A binder for this site on RuvA, a subunit of the Holliday junction branch migration complex of Thermotoga petrophila, faces a mixed chemical problem. The site's strands and loops present backbone groups and charged side chains among valines, leucines and isoleucines, so covering the nonpolar surface also means finding partners for polar groups that lose their water. Nothing here has been assayed: all structures and effects on binding are a model's predictions.

Target sequence: MIAGISGRVLKKSGNVLLVETKSGVVFEIVCDVQTSEEVEEGGECFLHTFLSVSQDGITLYGFSNERKKELFLSLTKVSRLGPKTALKIISNEDAETLVTMIASQDVEGLSKLPGISKKTAERIVMELKDEFESAGIKDMRIYHESLEALISLGYPEKQAREAVKHVYREGMKTSELIKEALKFLSQR

Starting minibinder, 89 residues: GKDEKYLEKAVKFLKEKQKKTKEPPSVRFVFEKGNRENSIRLGFSKKFMDKIKDPKSLVDLVSEALGLSKKLTRKYLLNAAKNGLVETI

The predicted pose of the binder on its target:
């Protein structure tokens, strides 16, 4: 699983970067606005990445810091909230403010973000409150690392998410969570 | 089979493009329904292309680069090859 990419920015077209790694692979990476603004064509960069593999295709997302990546992943778990909308959200507000809004159940604040209806804001708060209140950023990472591992093995995202949700217990490490999730998937 | 022939054509096309242009050839992964907004493009520099000899090596090297299983990587490379999504960057 590609967790991060280091390389030279060959081309920048809006929020899409072409980054050439030392190995000679050139990746097309879709970024949030602030991340794209932090890099220059011809410059070196390091991006925290997430490879999205779904029925609709494969997309590589990139973020200037791990906080943005983790928030993006949490947002994409929300019903009817896809990666494009998640990128829009994190592009229009800093990560700490977004975390605060979600943790404090600030539906009105979230609904003022571009492209976010009050209904969508309610879904965000409803579906993410437990994750943000009890786990903090460390536990979000463990969830996302485990999910990424299962997807890289070829499990559909929906099945992987259900498995992780079913077996997760507070205090589990990434390796332990992956093991239990695989056990769950093999048993159904 | 038919699938192997599509991958063989893709490897041949990448090699031909490598010889004819200074720009790296690339593969765009699109799931069966074809949507550029939900696709990834990988470019391959000379040193990466020098390692690609056949469909197996293409699948193996891209699998390693993406961190995906060989089975899944082959599936997406085959889809790209069938839909004519082999291009230059």
């Amino acid at each position: 699983m590609i967790a991060g990419i280091s390389g030279r920015v060959l081309k920048k077209s809006g929020n899409v970067l072409l980054v050439e790694t030392k190995s000679g692979v050139v990746f097309e990476i879709v970024c949030d606005v602030q991340t794209s603004e932090e890099v220059e064509e011809g410059g070196e960069c390091f991006l925290h990445t997430f490879l999205s593999v779904s029925q609709d295709g494969i997309t590589l997302y990139g973020f200037s810091n791990e906080r943005k990546k983790e928030l993006f992943l949490s947002l994409t778990k929300v019903s009817r909230l896809g990666p494009k909308t998640a990128l829009k959200i994190i592009s229009n507000e800093d990560a700490e403010t977004l975390v605060t809004m979600i943790a404090s159940q600030d539906v009105e604040g979230l609904s003022k973000l571009p492209g976010i209806s009050k209904k969508t804001a309610e879904r965000i708060v409803m579906e993410l409150k437990d994750e943000f209140e009890s786990a903090g950023i460390k536990d979000m990472r463990i969830y996302h690392e485990s999910l990424e591992a299962l997807i890289s093995l070829g499990y559909p995202e929906k099945q992987a998410r259900e498995a992780v949700k079913h077996v997760y217990r507070e205090g589990m490490k990434t390796s332990e969570l992956i093991k239990e999730a695989l056990k769950f998937l093999s048993q159904r | 089979g038919k699938d192997e022939k599509y991958l063989e054509k893709a490897v041949k096309f990448l090699k031909e493009k490598q010889k004819k242009t200074k720009e790296p050839p690339s593969v765009r992964f699109v799931f069966e329904k074809g949507n550029r907004e939900n696709s990834i493009r990988l470019g391959f520099s000379k040193k990466f292309m020098d390692k690609i000899k056949d469909p197996k090596s293409l699948v193996d090297l891209v699998s390693e680069a993406l961190g995906l299983s060989k089975k899944l990587t082959r599936k997406y490379l085959l889809n790209a090859a069938k839909n004519g999504l082999v291009e230059t960057i």

The binder's second strand and its flanking loops make backbone hydrogen bonds with target G24, V26, E28 and I58. Each round mutates the best design so far.

## Round 1: F29I/L68T

Binder F29, in the first strand, rests on target I58, and loop residue L68 rests on target L51. Predicted affinity after F29I/L68T stands far below that of the starting design, and the variant has no reliable bound pose. Shrinking both side chains may sacrifice nonpolar contact, but their effects cannot be separated. Neither is kept.

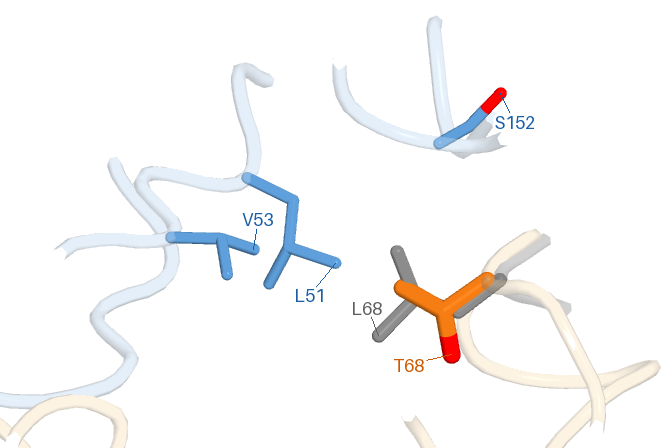
L68T overlaid on the earlier pose near target L51, V53 and S152, with the old side chain gray, the new one orange and target residues blue. The close-ups each come from a single predicted structure, whose polar contacts are dashed; the description keeps to bonds found in a majority of the models.

## Round 2: R28N

Binder R28, also in the first strand, forms a salt bridge with target E28. For R28N, the computed verdict is greatly weakened binding, so arginine stays. The variant cannot be placed with confidence. Asparagine is short and neutral, and probably cannot replace a charge that reaches the carboxylate.

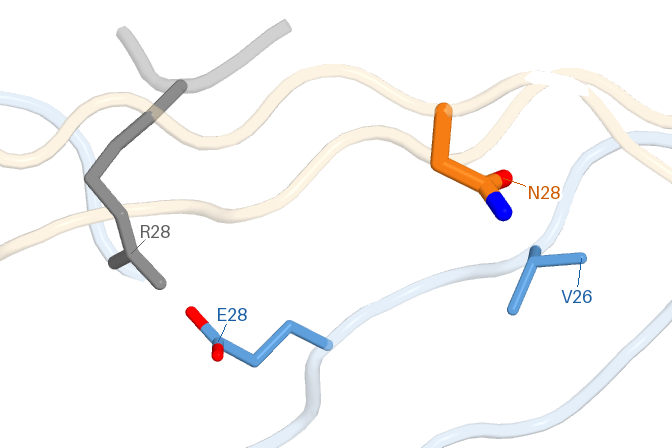
R28N overlaid on the earlier pose, with target V26 and E28.

## Round 3: N38Y

Binder loop residue N38 lies against target D56 and shares a backbone hydrogen bond with target I58. The N38Y form is predicted to perform far worse than the starting design and is dropped. No dependable pose emerges. One possibility is that the ring crowds a loop that must approach the target closely.

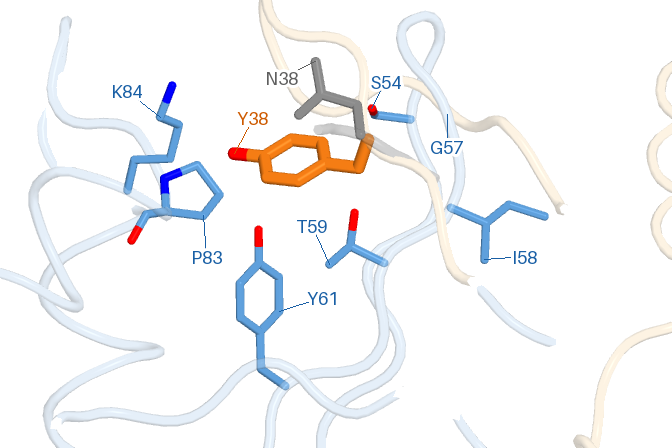
N38Y overlaid on the earlier pose, with target residues including G57, I58 and T59.

## Round 4: S45N

Binder S45, just past the second strand, touches target G24 and hydrogen-bonds to its backbone. Swap in S45N and the design is expected to bind more strongly. Asparagine retains the packing and backbone pairing with G24 and adds a hydrogen bond to target E20, which its longer reach plausibly allows. S45N is carried forward.

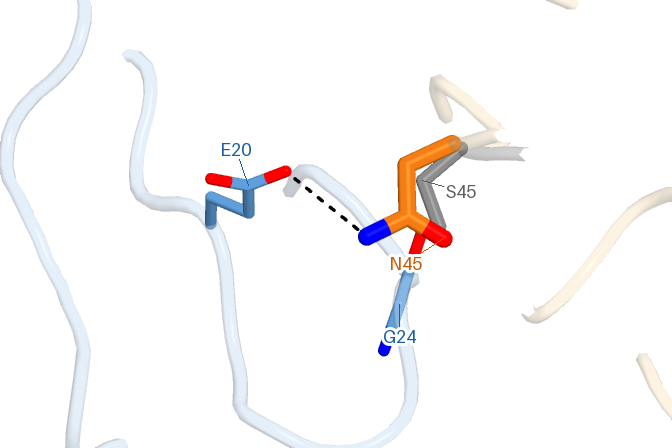
S45N with target E20 and G24.

## Round 5: E37D

In the S45N design, loop residue E37 only grazes target K84. Variant E37D behaves in the model as the equal of the best design so far and is not adopted. The shorter aspartate has no persistent target contact, suggesting that this marginal charge pairing contributes little.

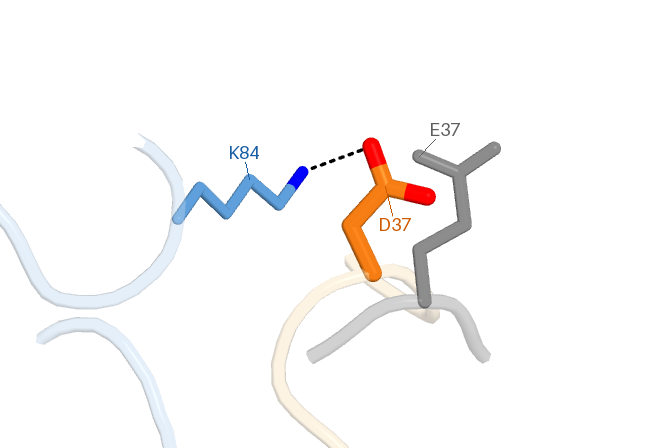
E37D with target K84.

## Round 6: G67P

Binder G67, in a loop, makes a backbone hydrogen bond with target M1. Modelled affinity after G67P falls below that of the best design so far, so glycine stays. Proline leans on M1, but the hydrogen bond is gone. Its lack of an amide hydrogen and its restricted backbone could each explain the loss.

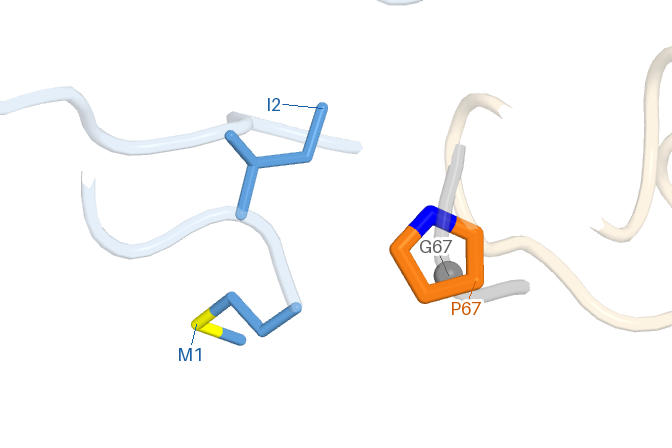
G67P with target M1 and I2.

## Round 7: S39M/L66Y

Binder S39, just before the second strand, brushes target E28 and I58, while L66, in the third helix, lightly contacts target M1, I2, F27 and L51. For S39M/L66Y, the prediction is much weaker binding than the best design so far, and both are discarded.

Methionine skims target D56, G57 and I58, and tyrosine presses on target F27, L51 and I58. The pose shifts: despite new contacts with target V25 and S54, binder N38 loses its backbone bond to I58, and binder F29 and F31 lose packing. The added bulk may displace the binder, though either mutation could be responsible.

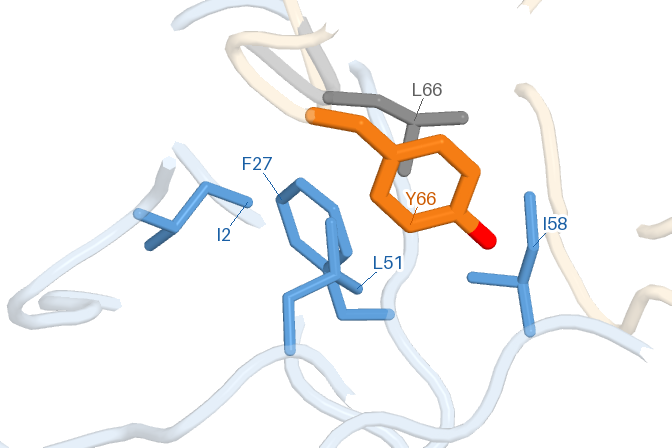
L66Y with target I2, F27, L51 and I58.

## Round 8: I40K/F48H

Binder I40, in the second strand, pairs its backbone with target I58 and nestles against target I58 and L60. F48, in the binder's second helix, covers target G24 and V25. The I40K/F48H form is computed to perform far worse than the best design so far and is rejected. Its pose is uncertain. Placing lysine's charge among nonpolar side chains is a likely cost, but histidine may contribute too.

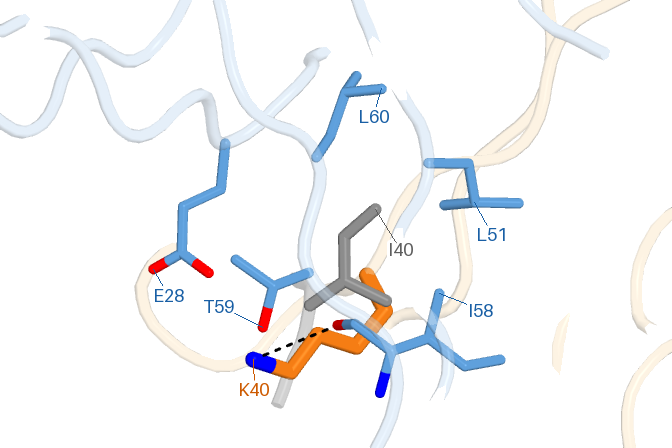
I40K with target E28, L51, I58, T59 and L60.

## Round 9: L66I

Binder L66 sits loosely beside target M1, I2, F27 and L51. Swap in L66I and predicted binding ends up about level with the best design so far, so leucine remains. Isoleucine fits against target I2 and L51, and binder L42 and A65 gain contact with target V25, while binder Y76 loses target V53. These changes may roughly cancel.

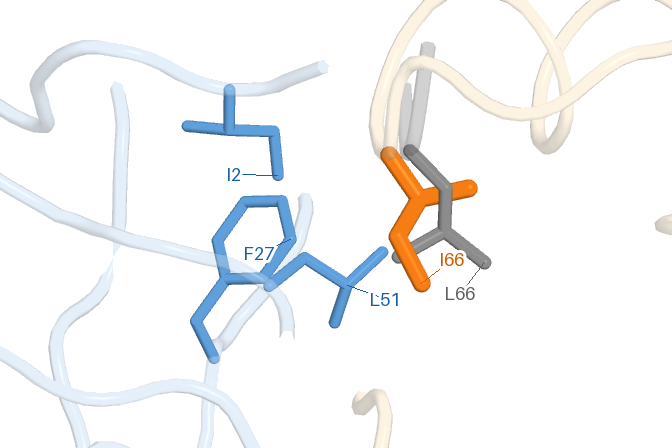
L66I with target I2, F27 and L51.

## Round 10: N45Y

Binder N45 hydrogen-bonds to target E20 and pairs with the backbone of target G24. Variant N45Y is modelled as severely compromised relative to the best design so far, so asparagine is retained. No trustworthy pose is found. Tyrosine is probably too large for a place that accepts serine and favors asparagine.

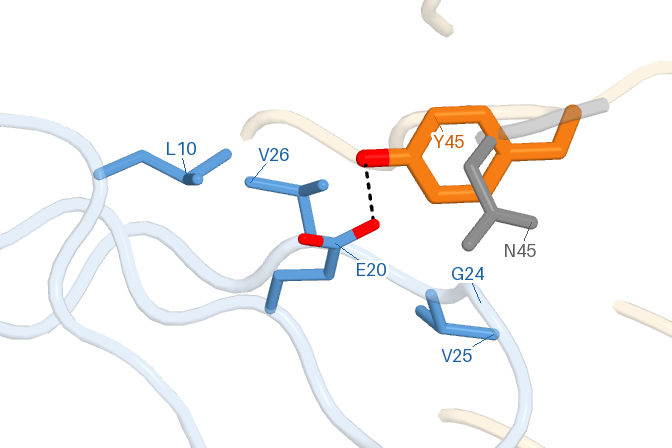
N45Y with target L10, E20, G24, V25 and V26.

## Round 11: S39V

Binder S39 makes only glancing contact with target E28 and I58. Predicted affinity after S39V stands far below that of the best design so far, and serine stays. Valine touches the same residues just as lightly, so the contacts do not explain the drop.

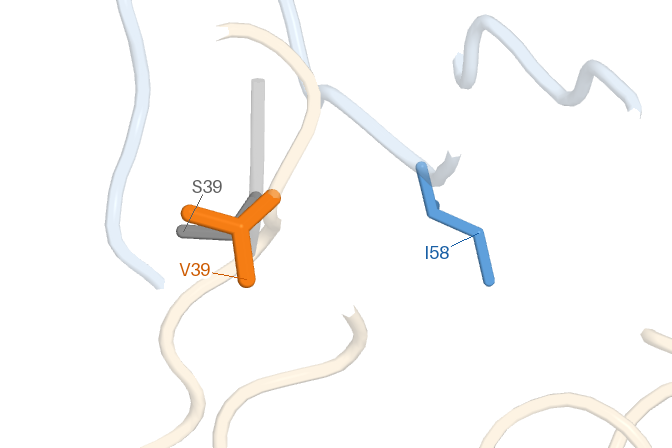
S39V with target I58.

## Round 12: E37Q/K47Q

Binder E37 grazes target K84, and K47, in the second helix, hydrogen-bonds to the backbone of target K22. For E37Q/K47Q, computed binding is essentially unchanged from the best design so far, and the pair is not kept. Q37 still brushes K84, while Q47 has no lasting contact. Neither original charge appears essential.

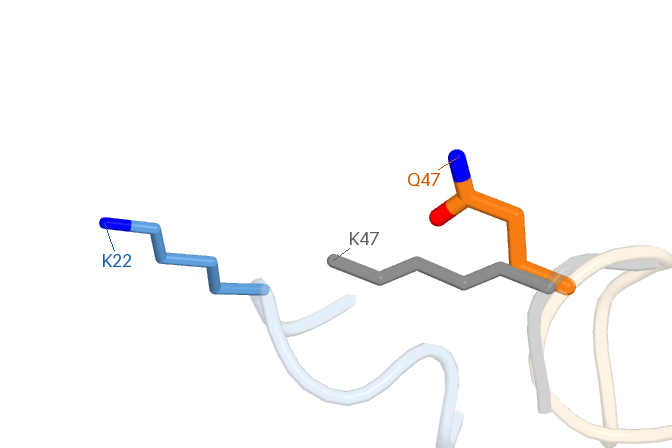
K47Q with target K22.

## Round 13: F48A

The ring of binder F48 lies over target G24 and V25. The F48A form is predicted to perform better than the best design so far. Alanine keeps the G24 contact, binder L61 and A65 now meet target V25, and binder F31 meets target G57. Removing the ring may let the third helix settle closer. F48A joins S45N.

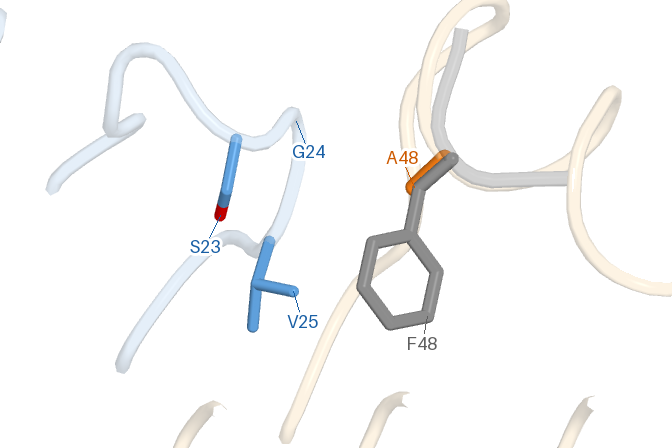
F48A with target S23, G24 and V25.

## Round 14: F29L/F31S

Binder F29 rests on target I58, and loop residue F31 lies along target S54, Q55 and G57. Swap in F29L/F31S and the result is expected to bind more strongly than the best design so far. L29 scarcely reaches I58, while S31 sits against Q55 and G57 and hydrogen-bonds to their backbones. A hydroxyl may suit this exposed backbone better than a ring, but neither mutation is tested alone. Both are carried forward.

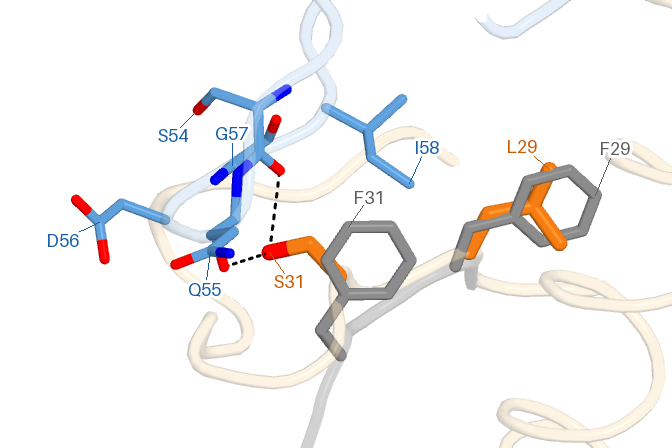
F29L/F31S with target S54, Q55, D56, G57 and I58, the old binder overlaid on the new pose.

## Round 15: L78V

Binder L78, in the fourth helix, has no stable contact with the target. Variant L78V behaves in the model much like the best design so far and is not adopted. Valine makes no steady contact either, which probably explains the indifference.

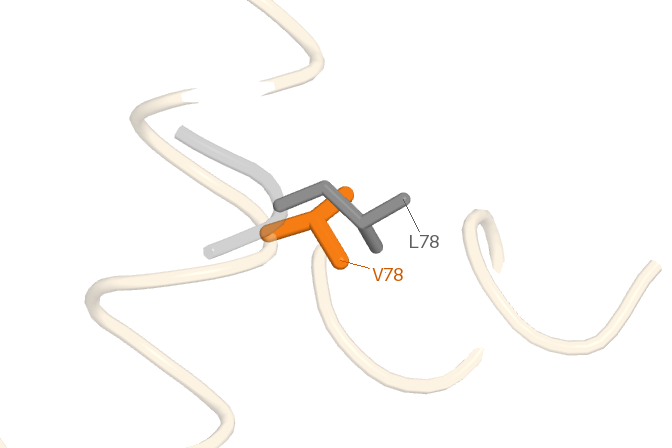
L78V, with no target residue near enough to draw.

## What this target asks of a binder

The best design overall carries F29L/F31S/S45N/F48A. Its interface is modelled with confidence, and it is predicted to bind far better than the start.

Final sequence: GKDEKYLEKAVKFLKEKQKKTKEPPSVRLVSEKGNRENSIRLGFNKKAMDKIKDPKSLVDLVSEALGLSKKLTRKYLLNAAKNGLVETI

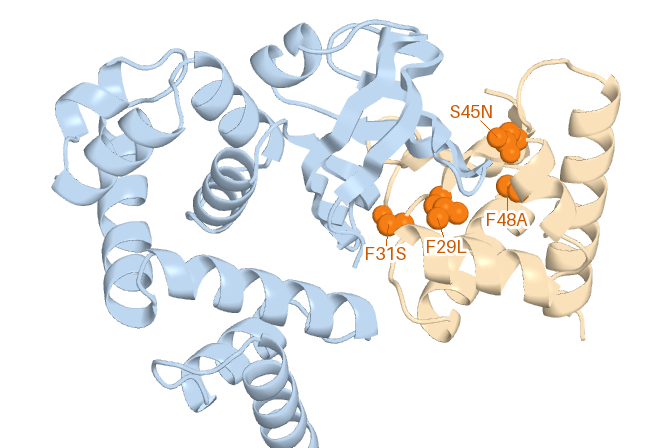
The final complex, with the target pale blue, the binder pale orange and the side chains changed from the start as orange spheres.

The predictions favor a binder whose residues 38 to 45 pair their backbone with target G24, V26, E28 and I58. Nonpolar packing surrounds this pairing: binder I40 on target I58 and L60, L42 on target F27, and L61, A65, L66 and L68 across target V25, F27 and L51. Among polar binder residues, they favor arginine at 28 for target E28 and asparagine at 45 for target E20. Small side chains do well elsewhere: serine at 39, alanine at 48, glycine at 67 and, together with leucine at 29, serine at 31.

The predictions disfavor tyrosine at binder position 38 or 45, asparagine at 28, valine at 39 and proline at 67. They also disfavor F29I/L68T, S39M/L66Y and I40K/F48H, each judged only as a pair. The changes tried at 37, 47 and 78, like isoleucine at 66, make little predicted difference.